Client: The target is the right-handed beta helix region from Bradyrhizobium erythrophlei.

Target sequence: MLINSIFSSGAVTNSIVVQSGGGLRIVNNKINHNQQGNGIAILPNVVTTQAISPFFIQNNSIEGCVIGILFQRPAGVTEQVGNVLITGNEIIGNNIAINMQNSGTNPTVPWILGGVINGNFIYAGSGGFGMNIGGATGFNIVGNQLNGPGSTGLFVDGTSTSLIGQFGNNKGASVT

Starting binder: LTHFRDADLVVILRPQPTREEAEASADATIAEYAAEGFVLVEKEFNREDGRVRAYLGFLPASR

Computed backbone of the complex, before any changes:
Amino acid sequence: MLINSIFSSGAVTNSIVVQSGGGLRIVNNKINHNQQGNGIAILPNVVTTQAISPFFIQNNSIEGCVIGILFQRPAGVTEQVGNVLITGNEIIGNNIAINMQNSGTNPTVPWILGGVINGNFIYAGSGGFGMNIGGATGFNIVGNQLNGPGSTGLFVDGTSTSLIGQFGNNKGASVT
Amino acid sequence: LTHFRDADLVVILRPQPTREEAEASADATIAEYAAEGFVLVEKEFNREDGRVRAYLGFLPASR
């Protein structure tokens, strides 16, 4: 569990890097970048048949990042993640609040295998948006507040198997 | 419970079956980040569901 940590730097690409990790909790951290990097980056780096779950990202304050919470898997990496719970976070002043990207080699095969995104407060500035959901399947995205001129976007990537389980009670969200 | 105050970057590694394997993985990662200009400032190991996970806190070597 990573808790109560404060990250403020323009010198790093990411404040928190997760290389792999089922059972991980990232709770009550404060991240403030000057629009130069990412907050929490889930970056699997191994070839494996194992699926890693759960991930808990709870009650963090993430401000001024390019991407607030990033899920990225480079080409050749095969590790999957599942049961991702992104709850109660404040994600403000980012270009993209939550970005789940397609797998590099297999962009139509999901690698993020279910979870919940709920109760988050998101404010994106002009030119930003709330969420990009690619490479993902089986998510419930409910009860989030998307405020500000750029935070109305919730995008589901049409080139991935993006079977999202449920959308509901997202104030300010526009699903595309 | 892991708490970092003085790190600009935290790297959370893959859990390993033993403490010895987790230490070896951490040493390799510290060397990798040192080559990228990062200095280790904090290191913690936690036992998690029968495995051991390392948490590594870094600062840039120069700012």

Consultant: All structures and binding outcomes here are computed predictions, not measurements.

Client: What happens with p.Ala7Ile and p.Tyr55Met in the binder?

Consultant: Loop residue Ala7 grazes target Ile6 and Phe7. Tyr55, in strand 3, lies against target Met1 and Leu24 and hydrogen-bonds to Met1's backbone. Predicted binding is about unchanged, so we keep the starting design. Ile7 adds a backbone bond to target Ile6, while Met55 retains only packing against Met1; gains and losses may cancel.

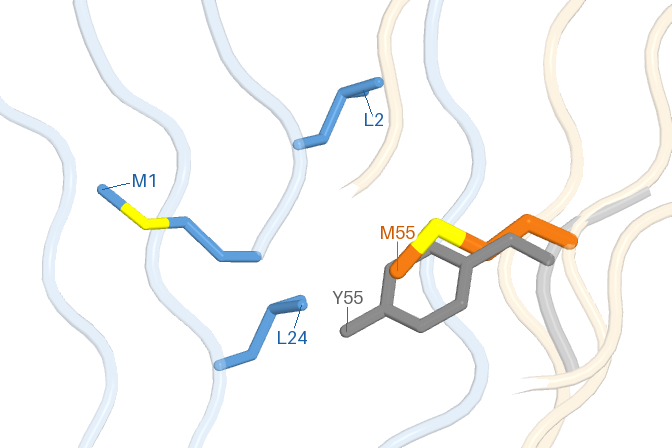
Change p.Tyr55Met beside target Met1, Leu2 and Leu24, with the old side chain gray, the new orange and target residues blue. Throughout, dashed lines are the polar contacts of just the one model drawn; the discussion ignores those that don't recur across predictions.

Client: And the loop changes p.His3Ser, p.Leu13Ser and p.Thr18Ser?

Consultant: His3 touches target Asn4 and bonds to its backbone, Leu13 skims target Gln19 and Ser20, and Thr18 has no lasting contact. This comes out level in the prediction and is not kept. Ser3 bonds to the target's Ile3 and Asn4 backbone, apparently an adequate substitute.

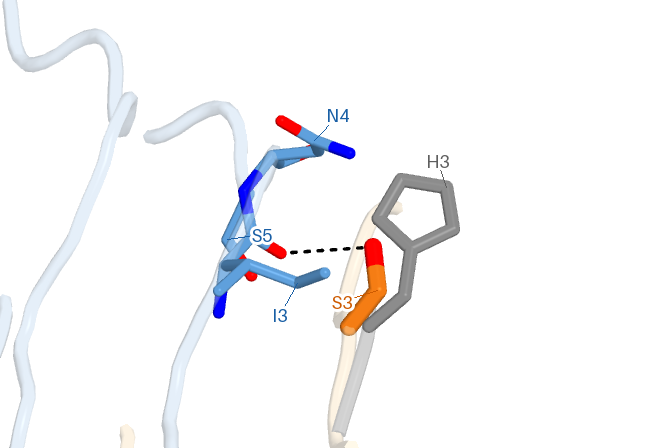
Change p.His3Ser near target Ile3, Asn4 and Ser5.

Client: What about p.Thr2Arg, p.Arg14Lys and p.Tyr55Val?

Consultant: Loop residue Thr2 pairs its backbone with target Met1 and Ile3. Arg14, also in a loop, touches target Ser20 and Val46 and forms a salt bridge with Glu79; Tyr55 covers target Met1 and Leu24. The design is predicted to bind far worse. The pairing and bridge vanish and Val55 loses contact, so any of the changes could be responsible.

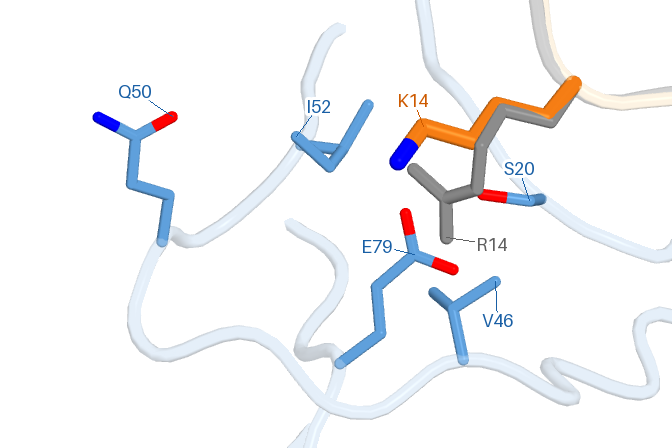
Change p.Arg14Lys near target Ser20, Val46 and Glu79.

Client: How do p.Leu1Ser and p.His3Thr fare?

Consultant: At the binder's tip, Leu1 rests against target Met1 and Ile3, and His3 against target Asn4. This is a better predicted binder and becomes the working design. Ser1 makes little contact, Thr3 bonds to target Ile3's backbone, and binder Phe4 gains a backbone bond with target Ile6. Smaller residues may let these segments align more closely.

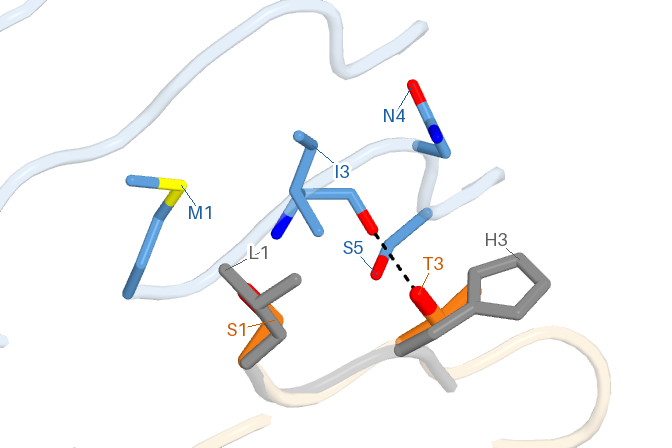
Changes p.His3Thr and p.Leu1Ser beside target Met1, Ile3 and Asn4.

Client: Suppose we add p.Arg5Glu and p.Val11Ile?

Consultant: Loop residue Arg5 brushes target Asn4 and Ile6; Val11, in strand 1, sits against target Val17 and Gln19. The pair comes out behind in the prediction. Ile11 keeps those contacts, but binder Phe4 loses its bond to target Ile6, perhaps because the neighboring Glu5 disturbs the loop.

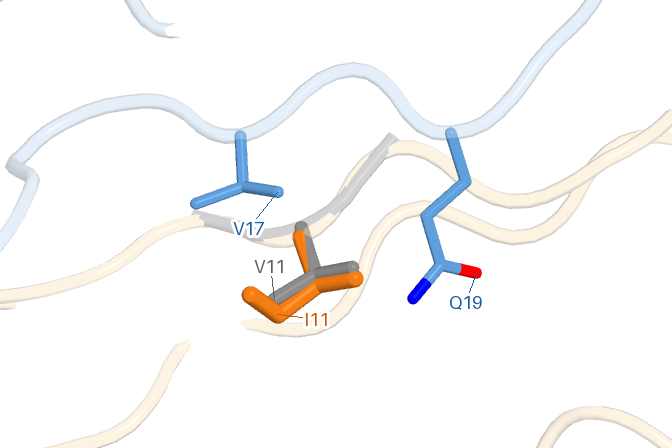
Change p.Val11Ile beside target Val17 and Gln19.

Client: What of p.Leu13Met, p.Gln16Leu and p.Arg53Ile?

Consultant: Leu13 is marginal and loop residue Gln16 has no stable partner. Arg53, in strand 3, bonds to the backbone of target Ser20 and Gly22 and touches Leu24. The set is computed to be favorable and joins the working design. Ile53 keeps only the Leu24 contact, while binder Leu9, Val10 and Ile12 gain target Val17, Leu2 and Ile26, respectively. Added hydrophobic packing plausibly outweighs the lost bonds.

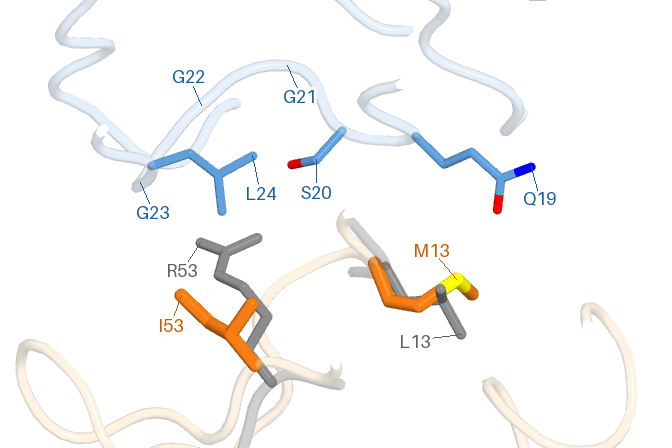
Changes p.Arg53Ile and p.Leu13Met near target Gln19, Ser20, Gly22 and Leu24.

Client: And p.Thr2Ile with p.Tyr55Ile?

Consultant: Thr2 pairs with the target's backbone, and Tyr55 now covers target Met1 and Leu2. The result is a much poorer predicted binder. Ile2 preserves the pairing, but Ile55 loses contact and strand 1 sheds some packing. A short, branched side chain probably lacks tyrosine's reach.

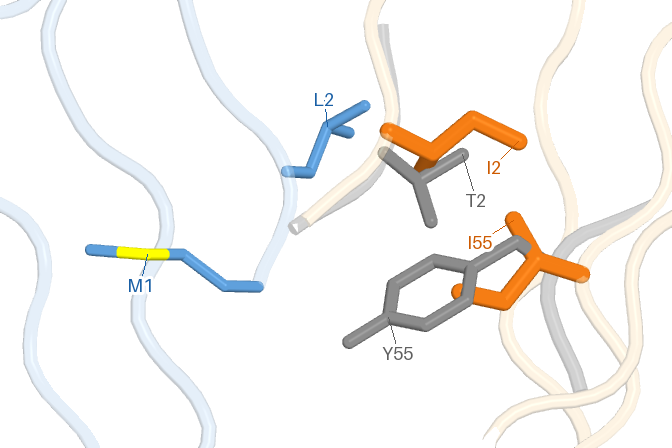
Changes p.Thr2Ile and p.Tyr55Ile beside target Met1 and Leu2.

Client: How about p.Ile12Tyr, p.Phe38Val and p.Ile53Phe?

Consultant: Ile12, in strand 1, nestles among target Leu2, Ile16, Val18, Leu24 and Ile26. Phe38, in strand 2, meets target Val12, and Ile53 meets target Leu24. This falls far behind in the prediction, with no reliable placement of the binder. The new rings may overcrowd the hydrophobic patch, though that is conjecture.

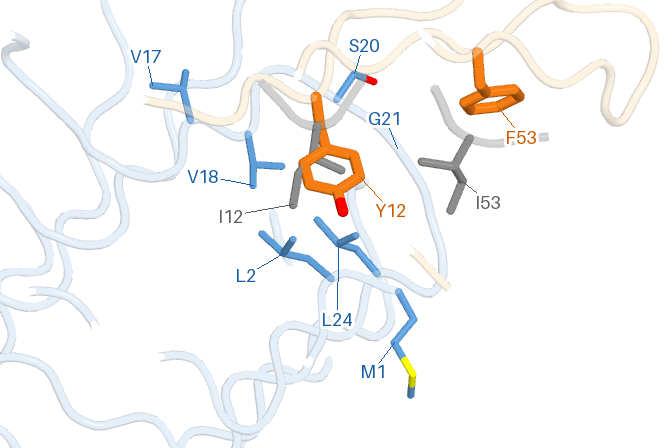
Changes p.Ile12Tyr and p.Ile53Phe near target Leu2, Val18 and Leu24.

Client: What do p.Thr2Asp, p.Arg14Gln and p.Phe38Trp do?

Consultant: Thr2 pairs with target Met1 and Ile3, Arg14 bridges to target Glu79, and Phe38 touches target Val12. Together they are computed to be strongly unfavorable. Asp2 loses the Met1 bond, neutral Gln14 cannot form the bridge, and Trp38 moves to target Thr13. Each loss could contribute.

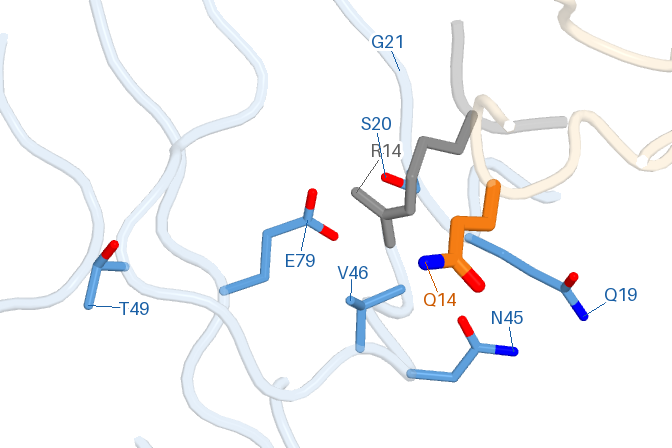
Change p.Arg14Gln near target Ser20, Val46 and Glu79.

Client: And p.Thr2Ala, p.Asn46His and p.Arg47Glu?

Consultant: Thr2 binds through its backbone; Asn46 and Arg47, in strand 2, have no persistent target contact. This design comes out ahead in the prediction and is our new working design. Ala2 keeps the pairing and the other two still make no lasting contact, so the contacts do not explain the gain.

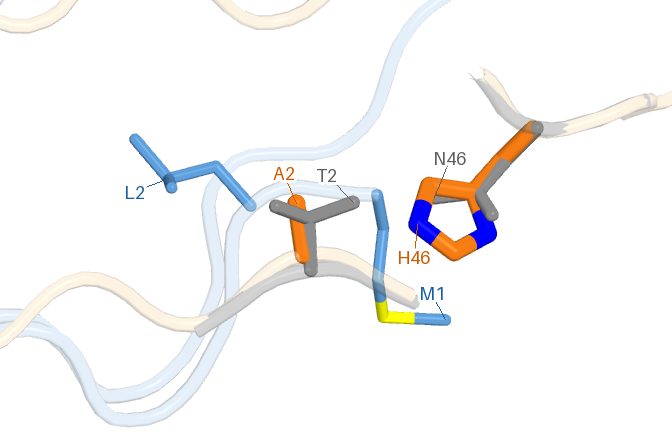
Changes p.Thr2Ala and p.Asn46His, with target Met1 and Leu2.

Client: What about p.Ala2Leu, p.Pro15Thr and p.Tyr55Ile?

Consultant: Ala2 pairs with target Met1 and Ile3, loop residue Pro15 rests against target Gly23 and Ile52, and Tyr55 covers target Met1 and Leu2. The combination is predicted to bind much worse. The binder shifts: Thr15 bonds to target Ser20 and Gly22, but Leu2 loses its pairing and Ile55 only grazes Met1. The new bonds seemingly cannot compensate.

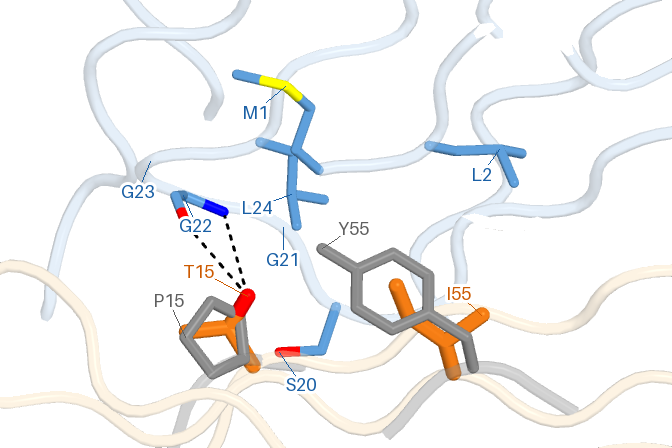
Changes p.Pro15Thr and p.Tyr55Ile near target Met1, Ser20, Gly22 and Gly23.

Client: Consider p.Leu9Gln, p.Arg14Glu and p.Phe38Trp.

Consultant: Leu9, in strand 1, touches target Val17. Arg14 bridges to target Glu79 and bonds to Gln19 and Asn45, while Phe38 meets target Val12. We get a poorer predicted binder. Gln9 bonds to target Thr13 and Asn14, and Glu14 to target Thr49, but the bridge and Val12 packing disappear. Acidic Glu79 likely prefers a positive partner.

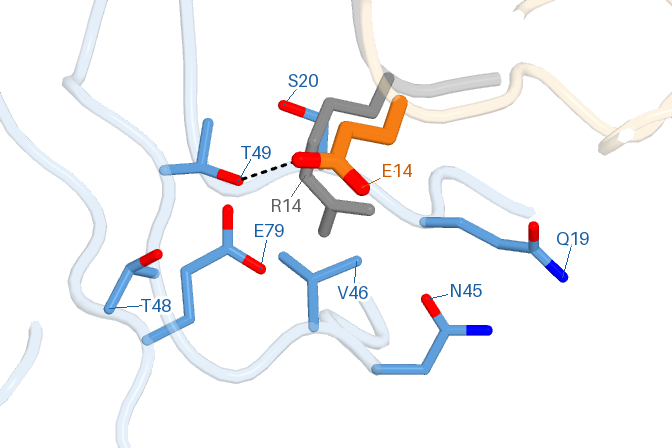
Change p.Arg14Glu near target Asn45, Val46, Thr49 and Glu79.

Client: And p.Ser1Trp, p.Val11Gln and p.Asp49Tyr?

Consultant: Ser1 skims target Met1 and Ile3, Val11 touches target Val17 and Gln19, and loop residue Asp49 forms a salt bridge with target Arg25. The prediction puts this far behind. Trp1 adds packing and Gln11 keeps its partners, but Tyr49 trades the bridge for contact with target Gly23. The missing charge is one plausible cause.

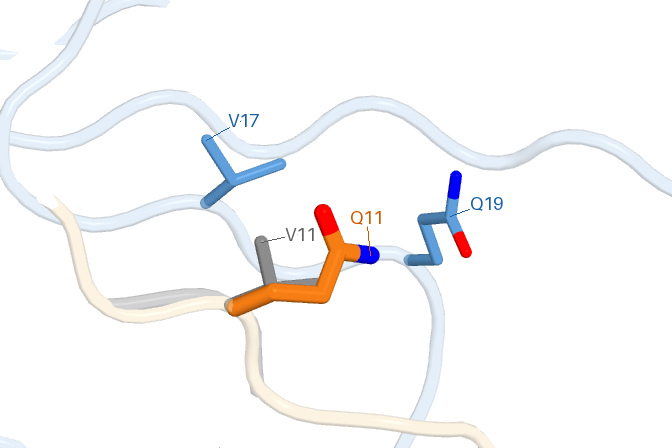
Change p.Val11Gln beside target Val17 and Gln19.

Client: What happens with p.Asp8Ser, p.Thr29Val and p.Asp49Gly?

Consultant: Asp8, in strand 1, brushes the target around Phe7 and Asn14; Thr29, in the helix, brushes target Gln19; Asp49 pairs with target Arg25. These changes are computed to be highly unfavorable. Ser8 and Val29 remain marginal and Gly49 loses contact, again suggesting that the bridge matters.

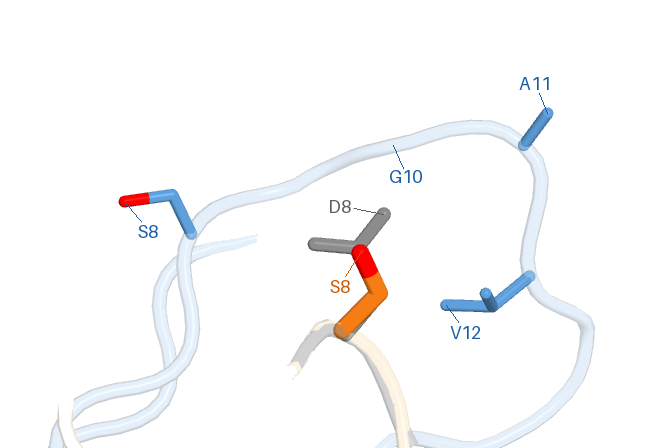
Change p.Asp8Ser near target Ser8, Gly10 and Val12.

Client: How do p.Leu9Tyr, p.Val10Thr and p.Glu48Gln fare?

Consultant: Leu9 touches target Val17. Its neighbor Val10 fits against target Leu2 and Phe7 and pairs its backbone with Ser15 and Val17. Glu48, in strand 2, bridges to target Arg25 and bonds to Met1's backbone. Predicted binding is far worse, and no dependable arrangement emerges. A hydroxyl among hydrophobic residues, added bulk or the lost charge could each be at fault.

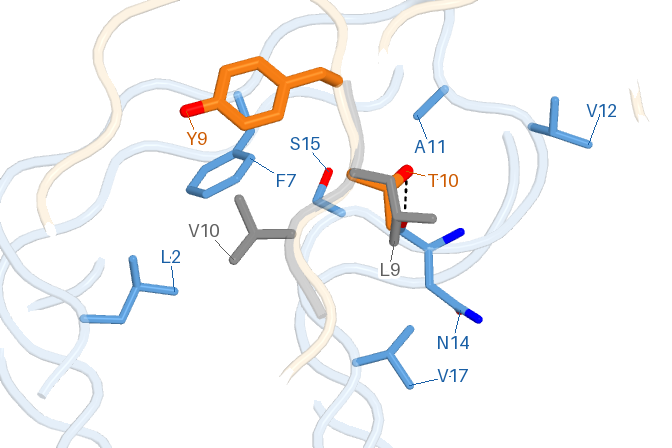
Changes p.Val10Thr and p.Leu9Tyr near target Leu2, Phe7, Ser15 and Val17.

Client: And p.Ala2Ser with p.Val11Ile?

Consultant: Ala2 pairs with target Met1 and Ile3; Val11 touches target Val17 and Gln19. The design is predicted to bind far worse. Ser2 keeps the pairing, but Ile11 loses Val17 and binder Asp49 loses its bridge. Both designs with Ile11 trail, hinting at a tight fit, though neither isolates it.

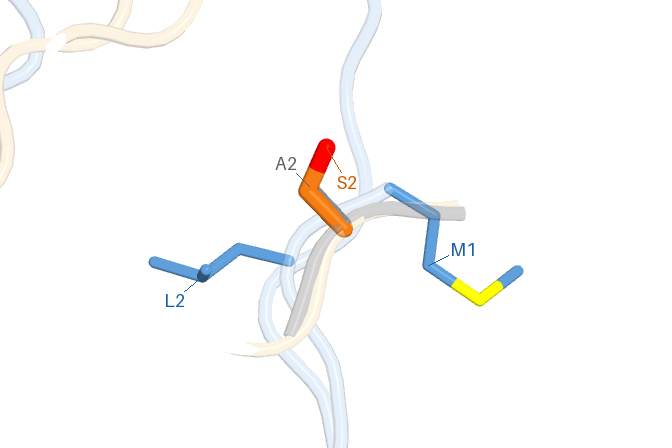
Change p.Ala2Ser beside target Met1 and Leu2.

Client: What about p.Phe38Leu, p.Tyr55Phe and p.Pro60Ser?

Consultant: Phe38 and strand 3's Pro60 both meet target Val12, and Tyr55 bonds to target Met1's backbone. This is a far poorer predicted binder. Phe55 keeps its packing but lacks the hydrogen bond, Val12 is largely uncovered, and binder Asp49's bridge goes. Met55 was tolerated without that bond, so the hydroxyl alone may not explain this.

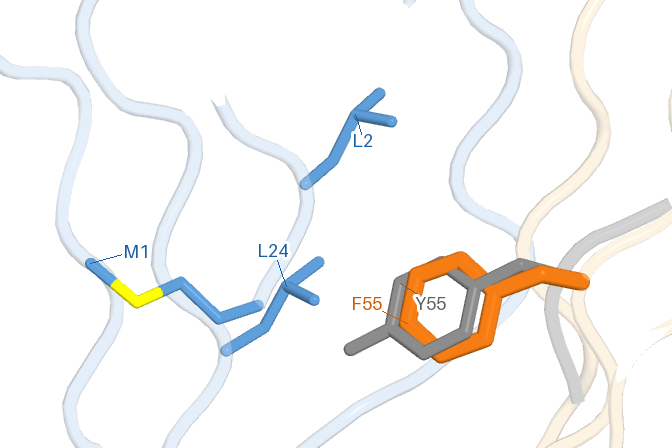
Change p.Tyr55Phe beside target Met1, Leu2 and Leu24.

Client: Which design is best overall?

Consultant: The working design, carrying p.Leu1Ser, p.Thr2Ala, p.His3Thr, p.Leu13Met, p.Gln16Leu, p.Asn46His, p.Arg47Glu and p.Arg53Ile. It is predicted to bind far better than the start, with a confidently modelled interface.

Its sequence: SATFRDADLVVIMRPLPTREEAEASADATIAEYAAEGFVLVEKEFHEEDGRVIAYLGFLPASR

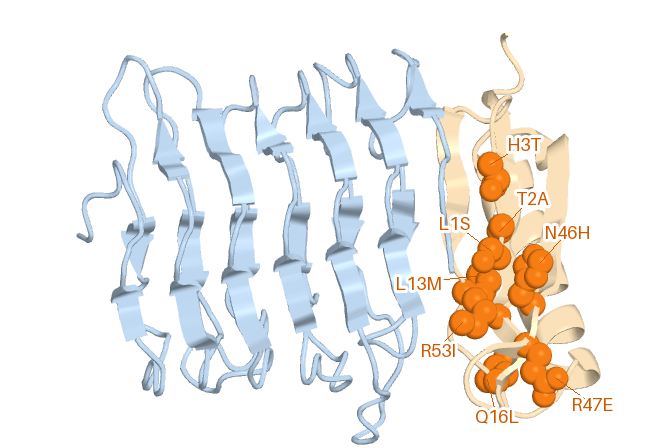
The whole final complex, target pale blue and binder pale orange, with side chains that differ from the start as orange spheres.

Client: So what does this target want?

Consultant: The predictions favor backbone pairing supported by hydrophobic packing. Binder residues 2 to 4 follow the target's N-terminus, doing best with small side chains at positions 1 to 3. Binder Val10 and Ile12 pair with target Ser15, Val17 and Gln19, and their compact side chains, with Ile53, fill the patch around target Leu2, Phe7 and Leu24. Binder Leu9 and Val11 cover target Val17, Phe38 and Pro60 cover target Val12, and Tyr55 reaches target Met1 and Leu2.

They also favor complementary charges: binder Arg14 for target Glu79, and binder Glu48 and Asp49 for target Arg25. They argue against removing those charges, putting bulkier or polar residues at positions 9 to 12, or using short, branched side chains at 55. Because the changes came in groups, each individual preference remains an inference.